Biochemist: The target is a DNA-packaging protein from Lactobacillaceae: MTDLLNEEQFATLKNYCKIDQSFDDDVLKQLVDSGSMEIARAIDTDLTPAELIKDSRFFVALMKYVEEDYYYRGTGSEVMRFPLQNTTVVNVINQLRTELGSDEQ

The starting design is a 64-residue minibinder: QSLRASYIYVISGFLEAAGRFNESYLERLQSMSDEELAEIFERFMEIPDMDPDDYEELIRLLDQ

The predicted pose of the binder on its target:
């Protein structure tokens, strides 16, 4: 499978999550795959992450999604929320739904 | 191609997601040093949900 994120994007994600080691790289890639699919599905079920990753807003939403999933895996947070409830993620989903034409009236 | 390009891309994405993007901000980001970009990137990344005051502070830096 071709990686969704190029090397620079993956490094940016790791910097965002404050990860300075490589032991979790495979986990992060799995979270990227699952998170990108969940966000893409929320935007339009006919669009793929590969089509959407060209938009910087989608990448930003994905980073927020992955950070929340990664953090959640560590401690079982008392204020555990689905990543799709993050304000930035919700904003991006709404913007892209409007621009890319989901037909859900 | 560089980390610099990724930071500009991300910062612009945050501004667009907040409805605060302006092309002059992109030009300003493109003129900044790598160190300045990294500092801005870290500000965005350390605040899980930026409030309007956080965005105003960033925009003030971009308007200088």
């Amino acid at each position: 499978m071709t990686d969704l994120l190029n090397e620079e994007q993956f490094a940016t994600l790791k910097n965002y999550c404050k990860i300075d080691q490589s032991f979790d790289d495979d986990v992060l890639k799995q979270l990227v795959d699952s998170g990108s699919m969940e966000i893409a599905r929320a935007i339009d079920t006919d669009l793929t992450p590969a089509e959407l990753i060209k938009d910087s807003r989608f990448f930003v939403a994905l980073m927020k999604y992955v950070e929340e999933d990664y953090y959640y895996r560590g401690t079982g947070s008392e204020v555990m929320r689905f990543p799709l409830q993050n304000t930035t993620v919700v904003n991006v989903i709404n913007q892209l739904r409007t621009e890319l034409g989901s037909d859900e009236q | 191609q560089s980390l610099r390009a990724s930071y500009i891309y991300v910062i612009s994405g945050f501004l667009e997601a907040a409805g605060r993007f302006n092309e002059s901000y992109l030009e300003r980001l493109q003129s900044m040093s790598d160190e300045e970009l990294a500092e801005i990137f870290e500000r965005f990344m350390e605040i899980p949900d930026m409030d309007p005051d956080d965005y105003e502070e960033l925009i003030r830096l971009l308007d200088q």

Structural biologist: Every structure and binding effect we discuss is computed, not measured.

Biochemist: Binder M45, in helix 3, rests against target Y16. What does M45F do?

Structural biologist: Predicted binding is essentially unchanged. The ring keeps target Y16 and also reaches V60, M63 and K64, but the broader contact brings no clear gain, so methionine stays.

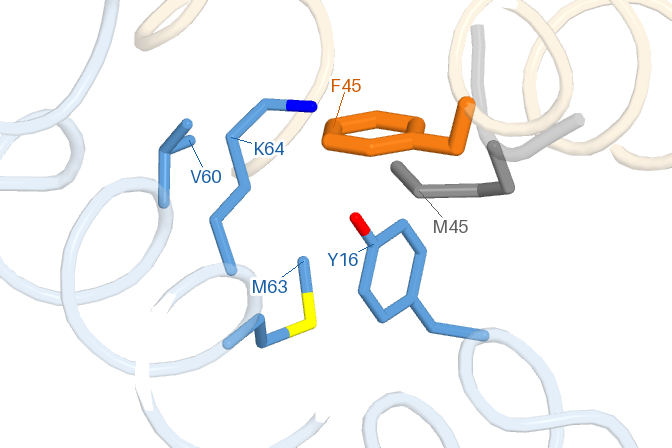
M45F beside target Y16, V60, M63 and K64, with the old side chain gray, the new one orange and target residues blue. Each close-up shows one of several predicted models, with close polar atoms joined by dashes; the text counts only contacts that most of the models share.

Biochemist: In binder helix 1, Y9 lies against target S56 and F59 and hydrogen-bonds to the backbone from I53 to S56. How does Y9F fare?

Structural biologist: It is predicted to be advantageous, giving the best design so far. Those hydrogen bonds go, but the ring fits against target K54, D55, S56 and F59. Perhaps they never repaid the cost of stripping water from the hydroxyl.

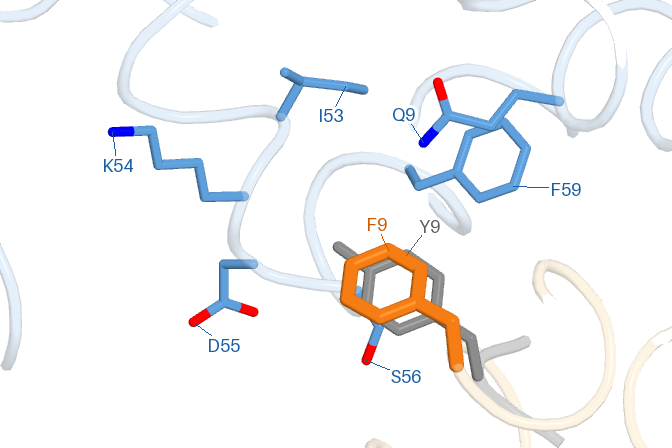
Y9F with target I53 to S56 and F59.

Biochemist: With F9 on those four target residues, what about F9L?

Structural biologist: Predicted binding is reduced. Leucine only grazes target S56 and the binder shifts, suggesting that this branched side chain fits the surface poorly. F9 stays.

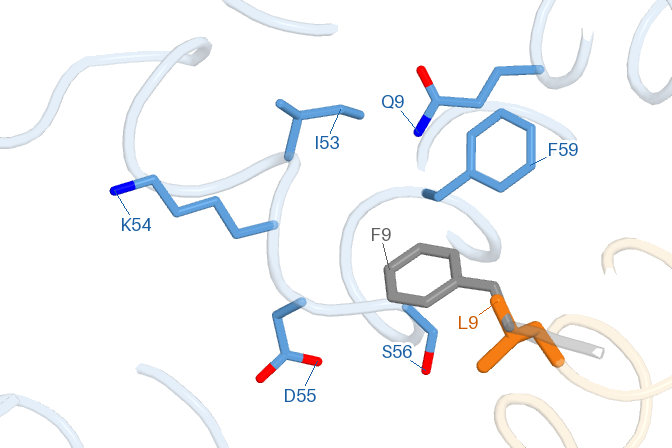
F9L with target I53 to S56 and F59.

Biochemist: Binder D49, in helix 3, sits against target T87. And D49H?

Structural biologist: That is predicted to be harmful, so aspartate remains. Histidine hardly reaches target N86 and T87. A small, negatively charged side chain may suit this polar loop and helix start better than a ring.

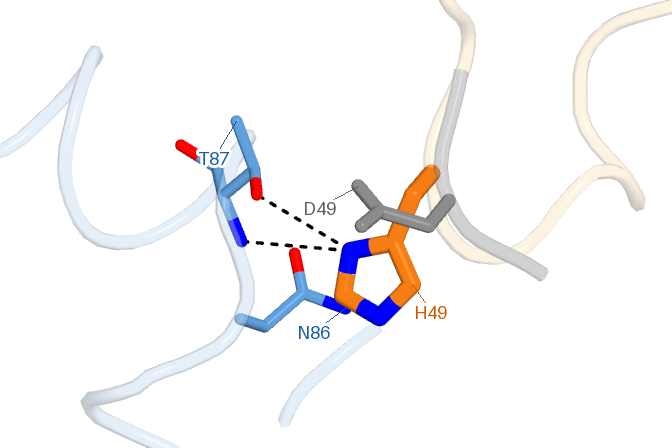
D49H near target N86 and T87, with the old binder laid onto the new pose.

Biochemist: S6, in binder helix 1, touches target E8 and T12 and hydrogen-bonds to T12. What happens with S6N?

Structural biologist: The substitution is predicted to be damaging and is dropped. Asparagine touches both residues but loses the hydrogen bond, probably because its longer side chain cannot place a polar group where serine does.

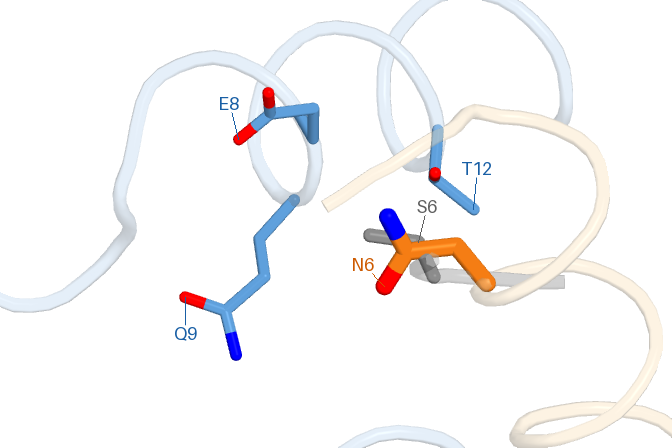
S6N with target E8, Q9 and T12.

Biochemist: F41, in binder helix 3, contacts target T12, Y16 and M63, while D49 meets T87. What if F41E and D49S come together?

Structural biologist: Predicted binding is sharply reduced, with no reliable placement of the binder, so neither is kept. Putting a charge against a largely nonpolar patch is a plausible cause, but I cannot separate the two substitutions.

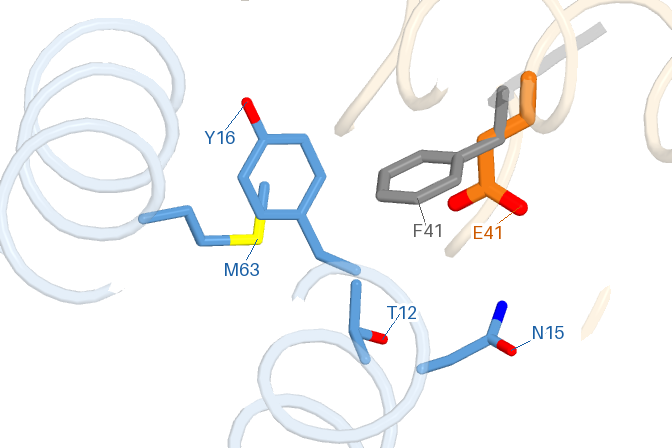
F41E with target T12, N15, Y16 and M63.

Biochemist: Another design pairs F41A with M45S. Besides F41's contacts, binder M45 now covers target Y16, V60, M63 and K64, with a backbone hydrogen bond to K64. The result?

Structural biologist: The pair is predicted to be severely damaging and is discarded. Again no convincing arrangement emerges. Shrinking both side chains probably removes much of helix 3's hydrophobic face, though each one's share is unknown.

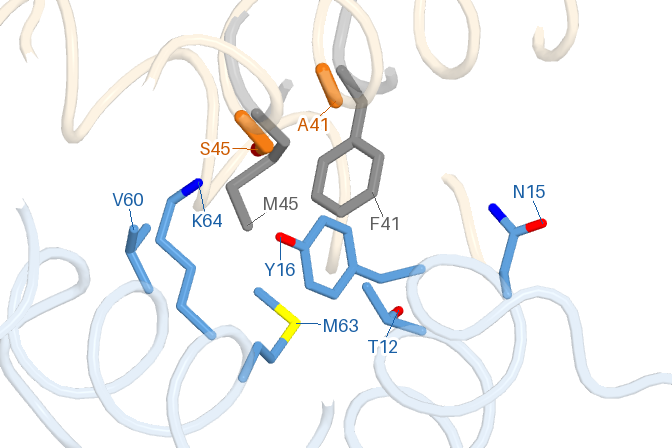
F41A and M45S, laid onto the earlier design's pose, with target T12, Y16, V60, M63 and K64.

Biochemist: Binder V10, in helix 1, touches target F59, and P48, in helix 3, makes a backbone hydrogen bond to target T88. What of V10A with P48I?

Structural biologist: Predicted binding is improved, and this becomes the best design so far. I48 keeps the backbone bond and nestles against target K64 and T88, while A10 merely brushes S56 and V60. Binder F14 also gains target R57 and V92. Isoleucine may add useful packing and alanine may let helix 1 resettle, but neither can be credited alone.

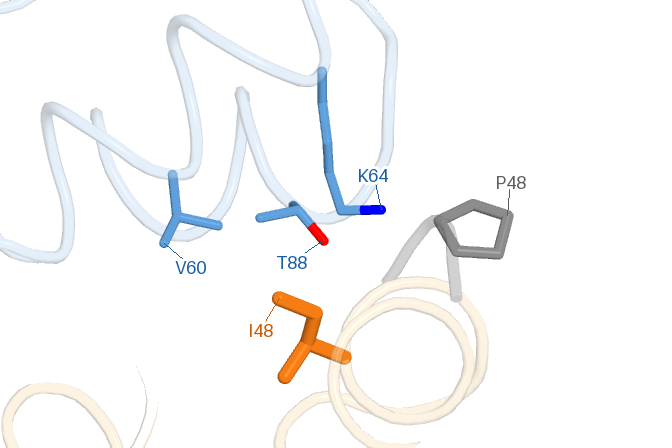
P48I with target V60, K64 and T88, with the old binder laid onto the new pose.

Biochemist: In binder helix 1, F14 sits among target R57, V60, T88 and V92, while E16 has no consistent partner. How do F14A and E16K do together?

Structural biologist: They are predicted to be harmful and are left behind. A14 has only faint contact with target V60, and K16 lies against target R57. Lost aromatic packing, neighbouring positive charges or both could be responsible.

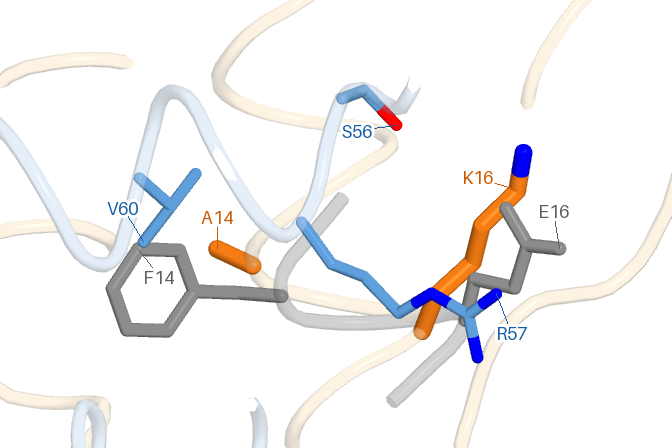
F14A and E16K with target S56, R57 and V60, with the old binder laid onto the new pose.

Biochemist: Q1, at the binder's N-terminus, makes no lasting contact with the target. What does Q1S do?

Structural biologist: It is predicted to be helpful and joins the best design so far. Serine has no regular partner either, so the contacts do not explain the gain.

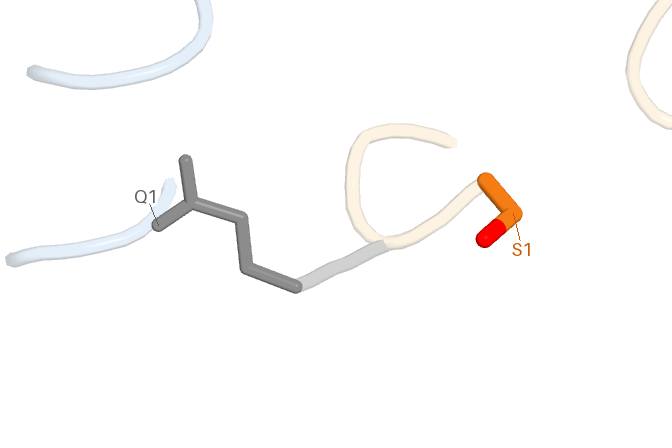
Q1S, with the old binder laid onto the new pose and no target residue close enough to draw.

Biochemist: Binder S6 now hydrogen-bonds to both target E8 and T12, while E42, in helix 3, grazes target K18. What about S6G with E42H?

Structural biologist: Predicted binding is reduced, so both are rejected. G6 only skims target E8, T12 and F59, while H42 meets N15. Losing serine's hydrogen bonds is a likely contributor, although this pair cannot establish that.

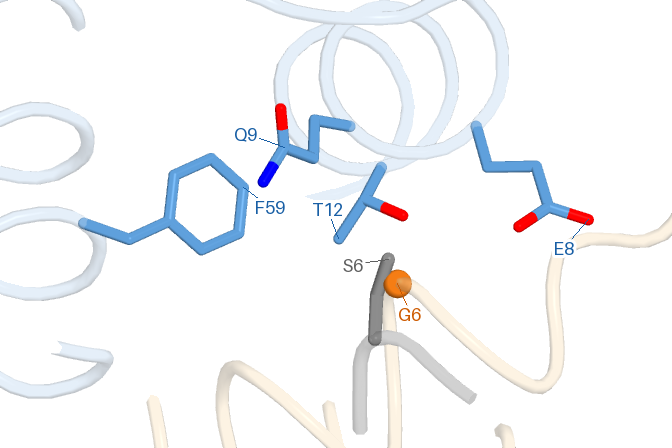
S6G with target E8, Q9, T12 and F59.

Biochemist: Binder S12, in helix 1, has no steady partner on the target. And S12K?

Structural biologist: It is predicted to be damaging, and serine stays. Lysine finds no partner either, so the contacts offer no explanation.

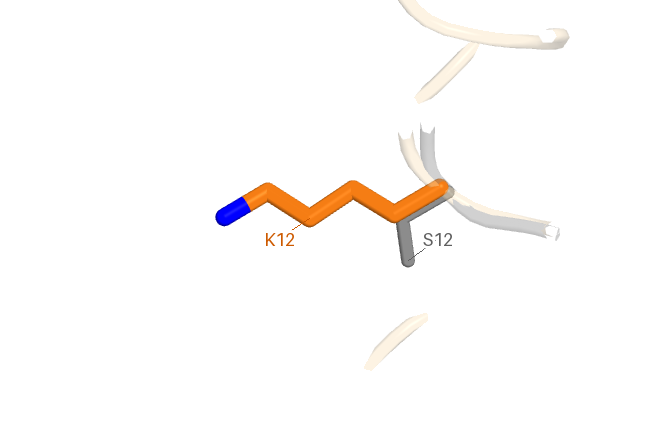
S12K, with no target residue close enough to draw.

Biochemist: S2, in the binder's N-terminal loop, just brushes target E8. What comes of S2N?

Structural biologist: That is predicted to be harmless, though it is not carried forward. Asparagine makes the same glancing contact, so the position seems peripheral.

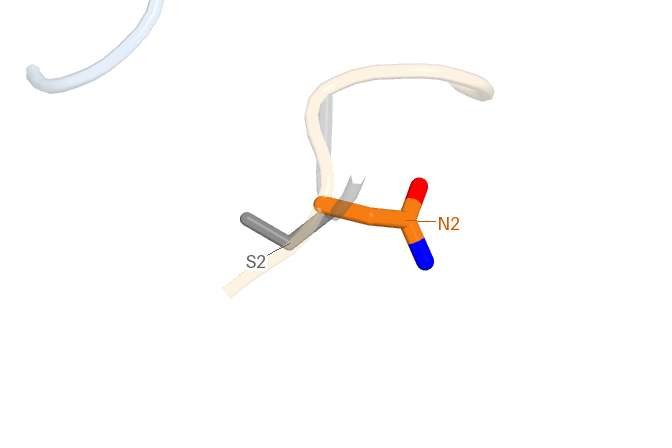
S2N, with no target residue close enough to draw.

Biochemist: A38, in binder helix 3, makes no consistent target contact. How does A38E fare?

Structural biologist: It is predicted to be tolerated, without displacing alanine. Glutamate adds a hydrogen bond to target N15, but water may compete for these groups, leaving little net gain.

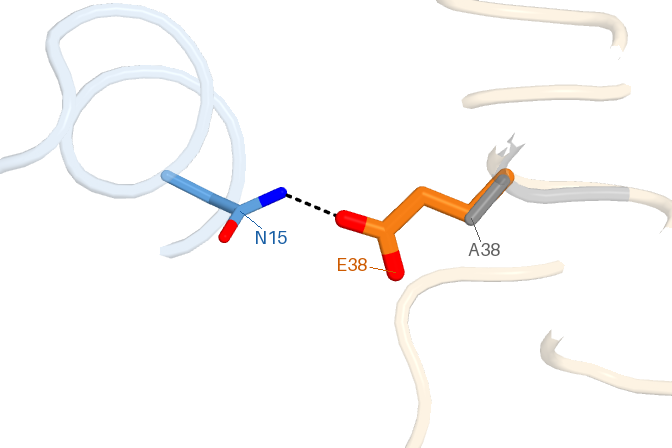
A38E with target N15.

Biochemist: What about S12K with E42H, replacing the binder's unpartnered serine and the glutamate that grazes target K18?

Structural biologist: The combination is predicted to be harmful and is set aside. Neither new residue holds a target contact, and binder D49 loses a backbone hydrogen bond to target T87. Since S12K alone reduces predicted binding, E42H need not be to blame.

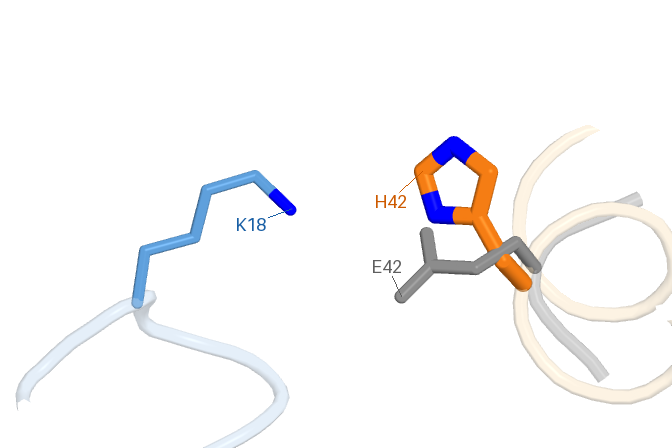
E42H with target K18.

Biochemist: A17, in binder helix 1, touches target R57. What if A17I is combined with A38E, at that unengaged helix 3 position?

Structural biologist: Predicted binding is about the same, and neither is adopted. I17 adds target V60 and V92 and a backbone hydrogen bond to Q95, while E38 scarcely reaches N15. Meanwhile binder L3 loses target T12 and N15, so gains at one end of helix 1 may be offset at the other.

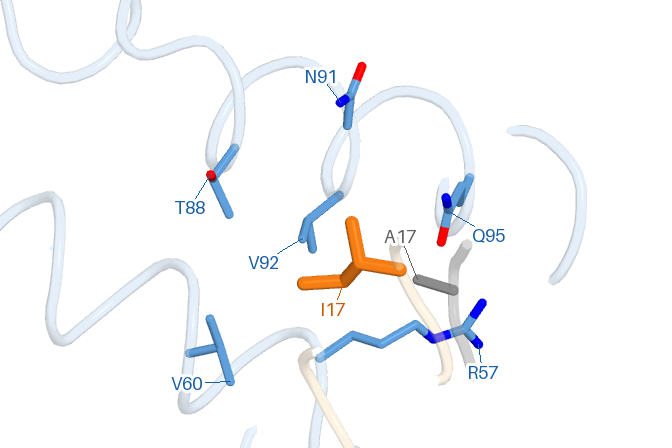
A17I with target R57, V60, V92 and Q95, with the old binder laid onto the new pose.

Biochemist: What does S6G do alone, given the serine's hydrogen bonds to target E8 and T12?

Structural biologist: Predicted binding is greatly reduced, so S6 remains. Glycine barely meets target T12 and F59, and binder A5 loses its backbone bond to target E8. Together with S6N, this suggests that a well-placed hydroxyl matters here. Glycine may also loosen the helix.

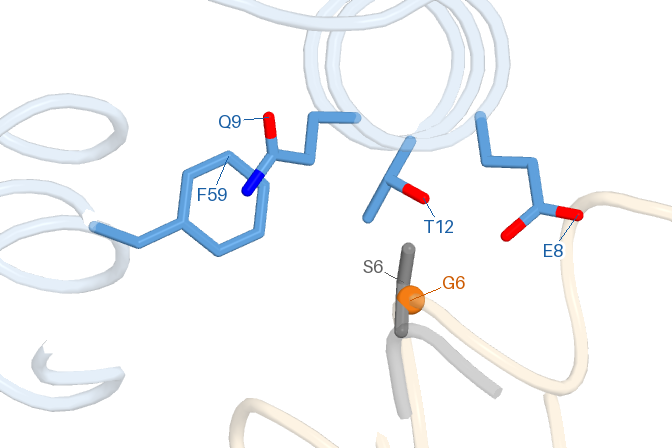
S6G with target E8, Q9, T12 and F59.

Biochemist: L3, early in binder helix 1, rests on target A11, T12 and N15. And L3K?

Structural biologist: It is predicted to be very harmful and is not kept. Lysine only grazes target E8, and binder A5 and S6 lose their hydrogen bonds to that residue. Leucine's nonpolar packing probably holds this end of the helix in place.

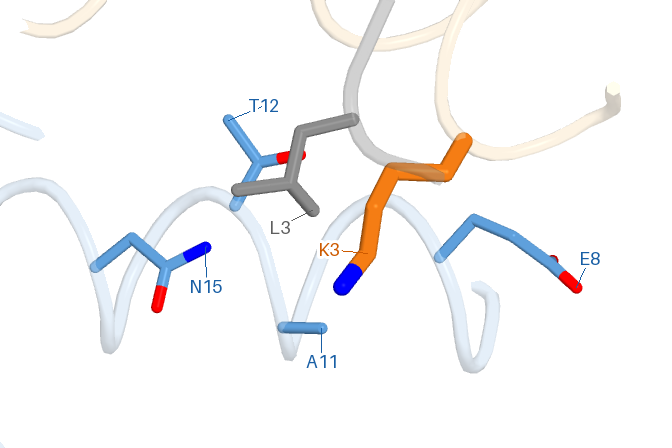
L3K with target E8, A11, T12 and N15.

Biochemist: Binder F9 now lies on target S56 and F59, with a backbone hydrogen bond to S56. What does F9E do?

Structural biologist: It is predicted to be tolerated, though F9 stays. Glutamate loses the packing but keeps the backbone bond, so the ring seems dispensable in this design. Leucine was tried in an earlier design, and the contacts do not settle why the two differ.

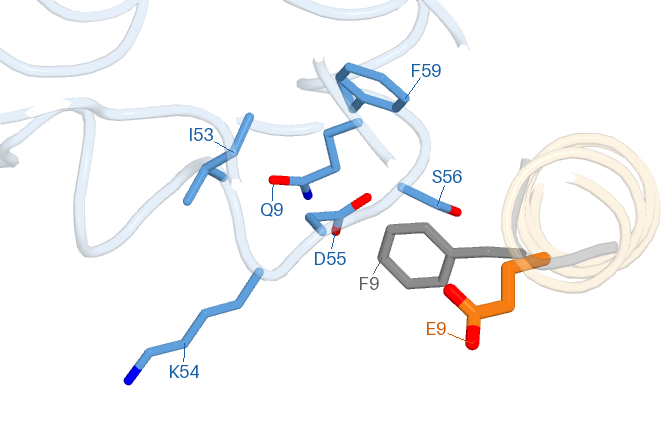
F9E with target I53 to S56 and F59.

Biochemist: Which design comes out best overall?

Structural biologist: The one carrying Q1S, Y9F, V10A and P48I. Its predicted binding is greatly improved over the start, and its interface is modelled with confidence. Its sequence is: SSLRASYIFAISGFLEAAGRFNESYLERLQSMSDEELAEIFERFMEIIDMDPDDYEELIRLLDQ

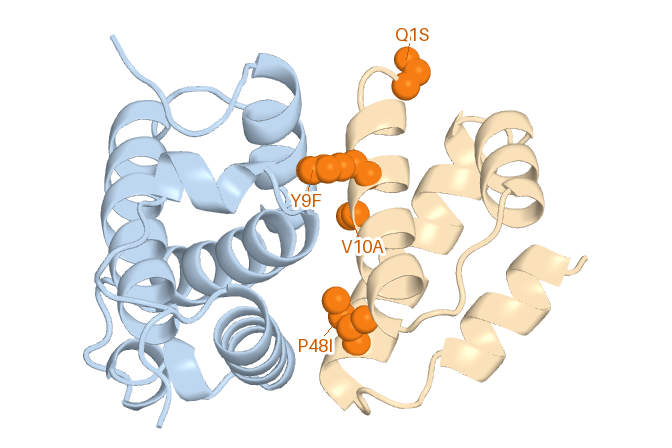
The whole final complex, with the target pale blue, the binder pale orange and side chains that differ from the start as orange spheres.

Biochemist: So what does this target want from a binder?

Structural biologist: The predictions favor a helix 1 anchored by nonpolar L3 against target A11, T12 and N15, and by the small hydroxyl side chain of S6 bonding to target E8 and T12. At binder position 9, phenylalanine is preferred to tyrosine or leucine, although glutamate is tolerated in the later design.

They also favor large hydrophobic side chains on the binder: F14 against target V60 and V92, F41, and methionine or phenylalanine at 45 against target Y16, V60 and K64. I48, accompanied by A10, suits target K64 and T88. The evidence for these comes mostly from paired substitutions. Binder D49 completes the interface with a salt bridge to target K64 and hydrogen bonds to N86, T87 and T88.

The predictions argue against lysine at binder positions 3 or 12, glycine or asparagine at 6, histidine at 49, and stripping away the hydrophobic face. Extra contacts alone, as at binder positions 38 and 45, bring no predicted gain.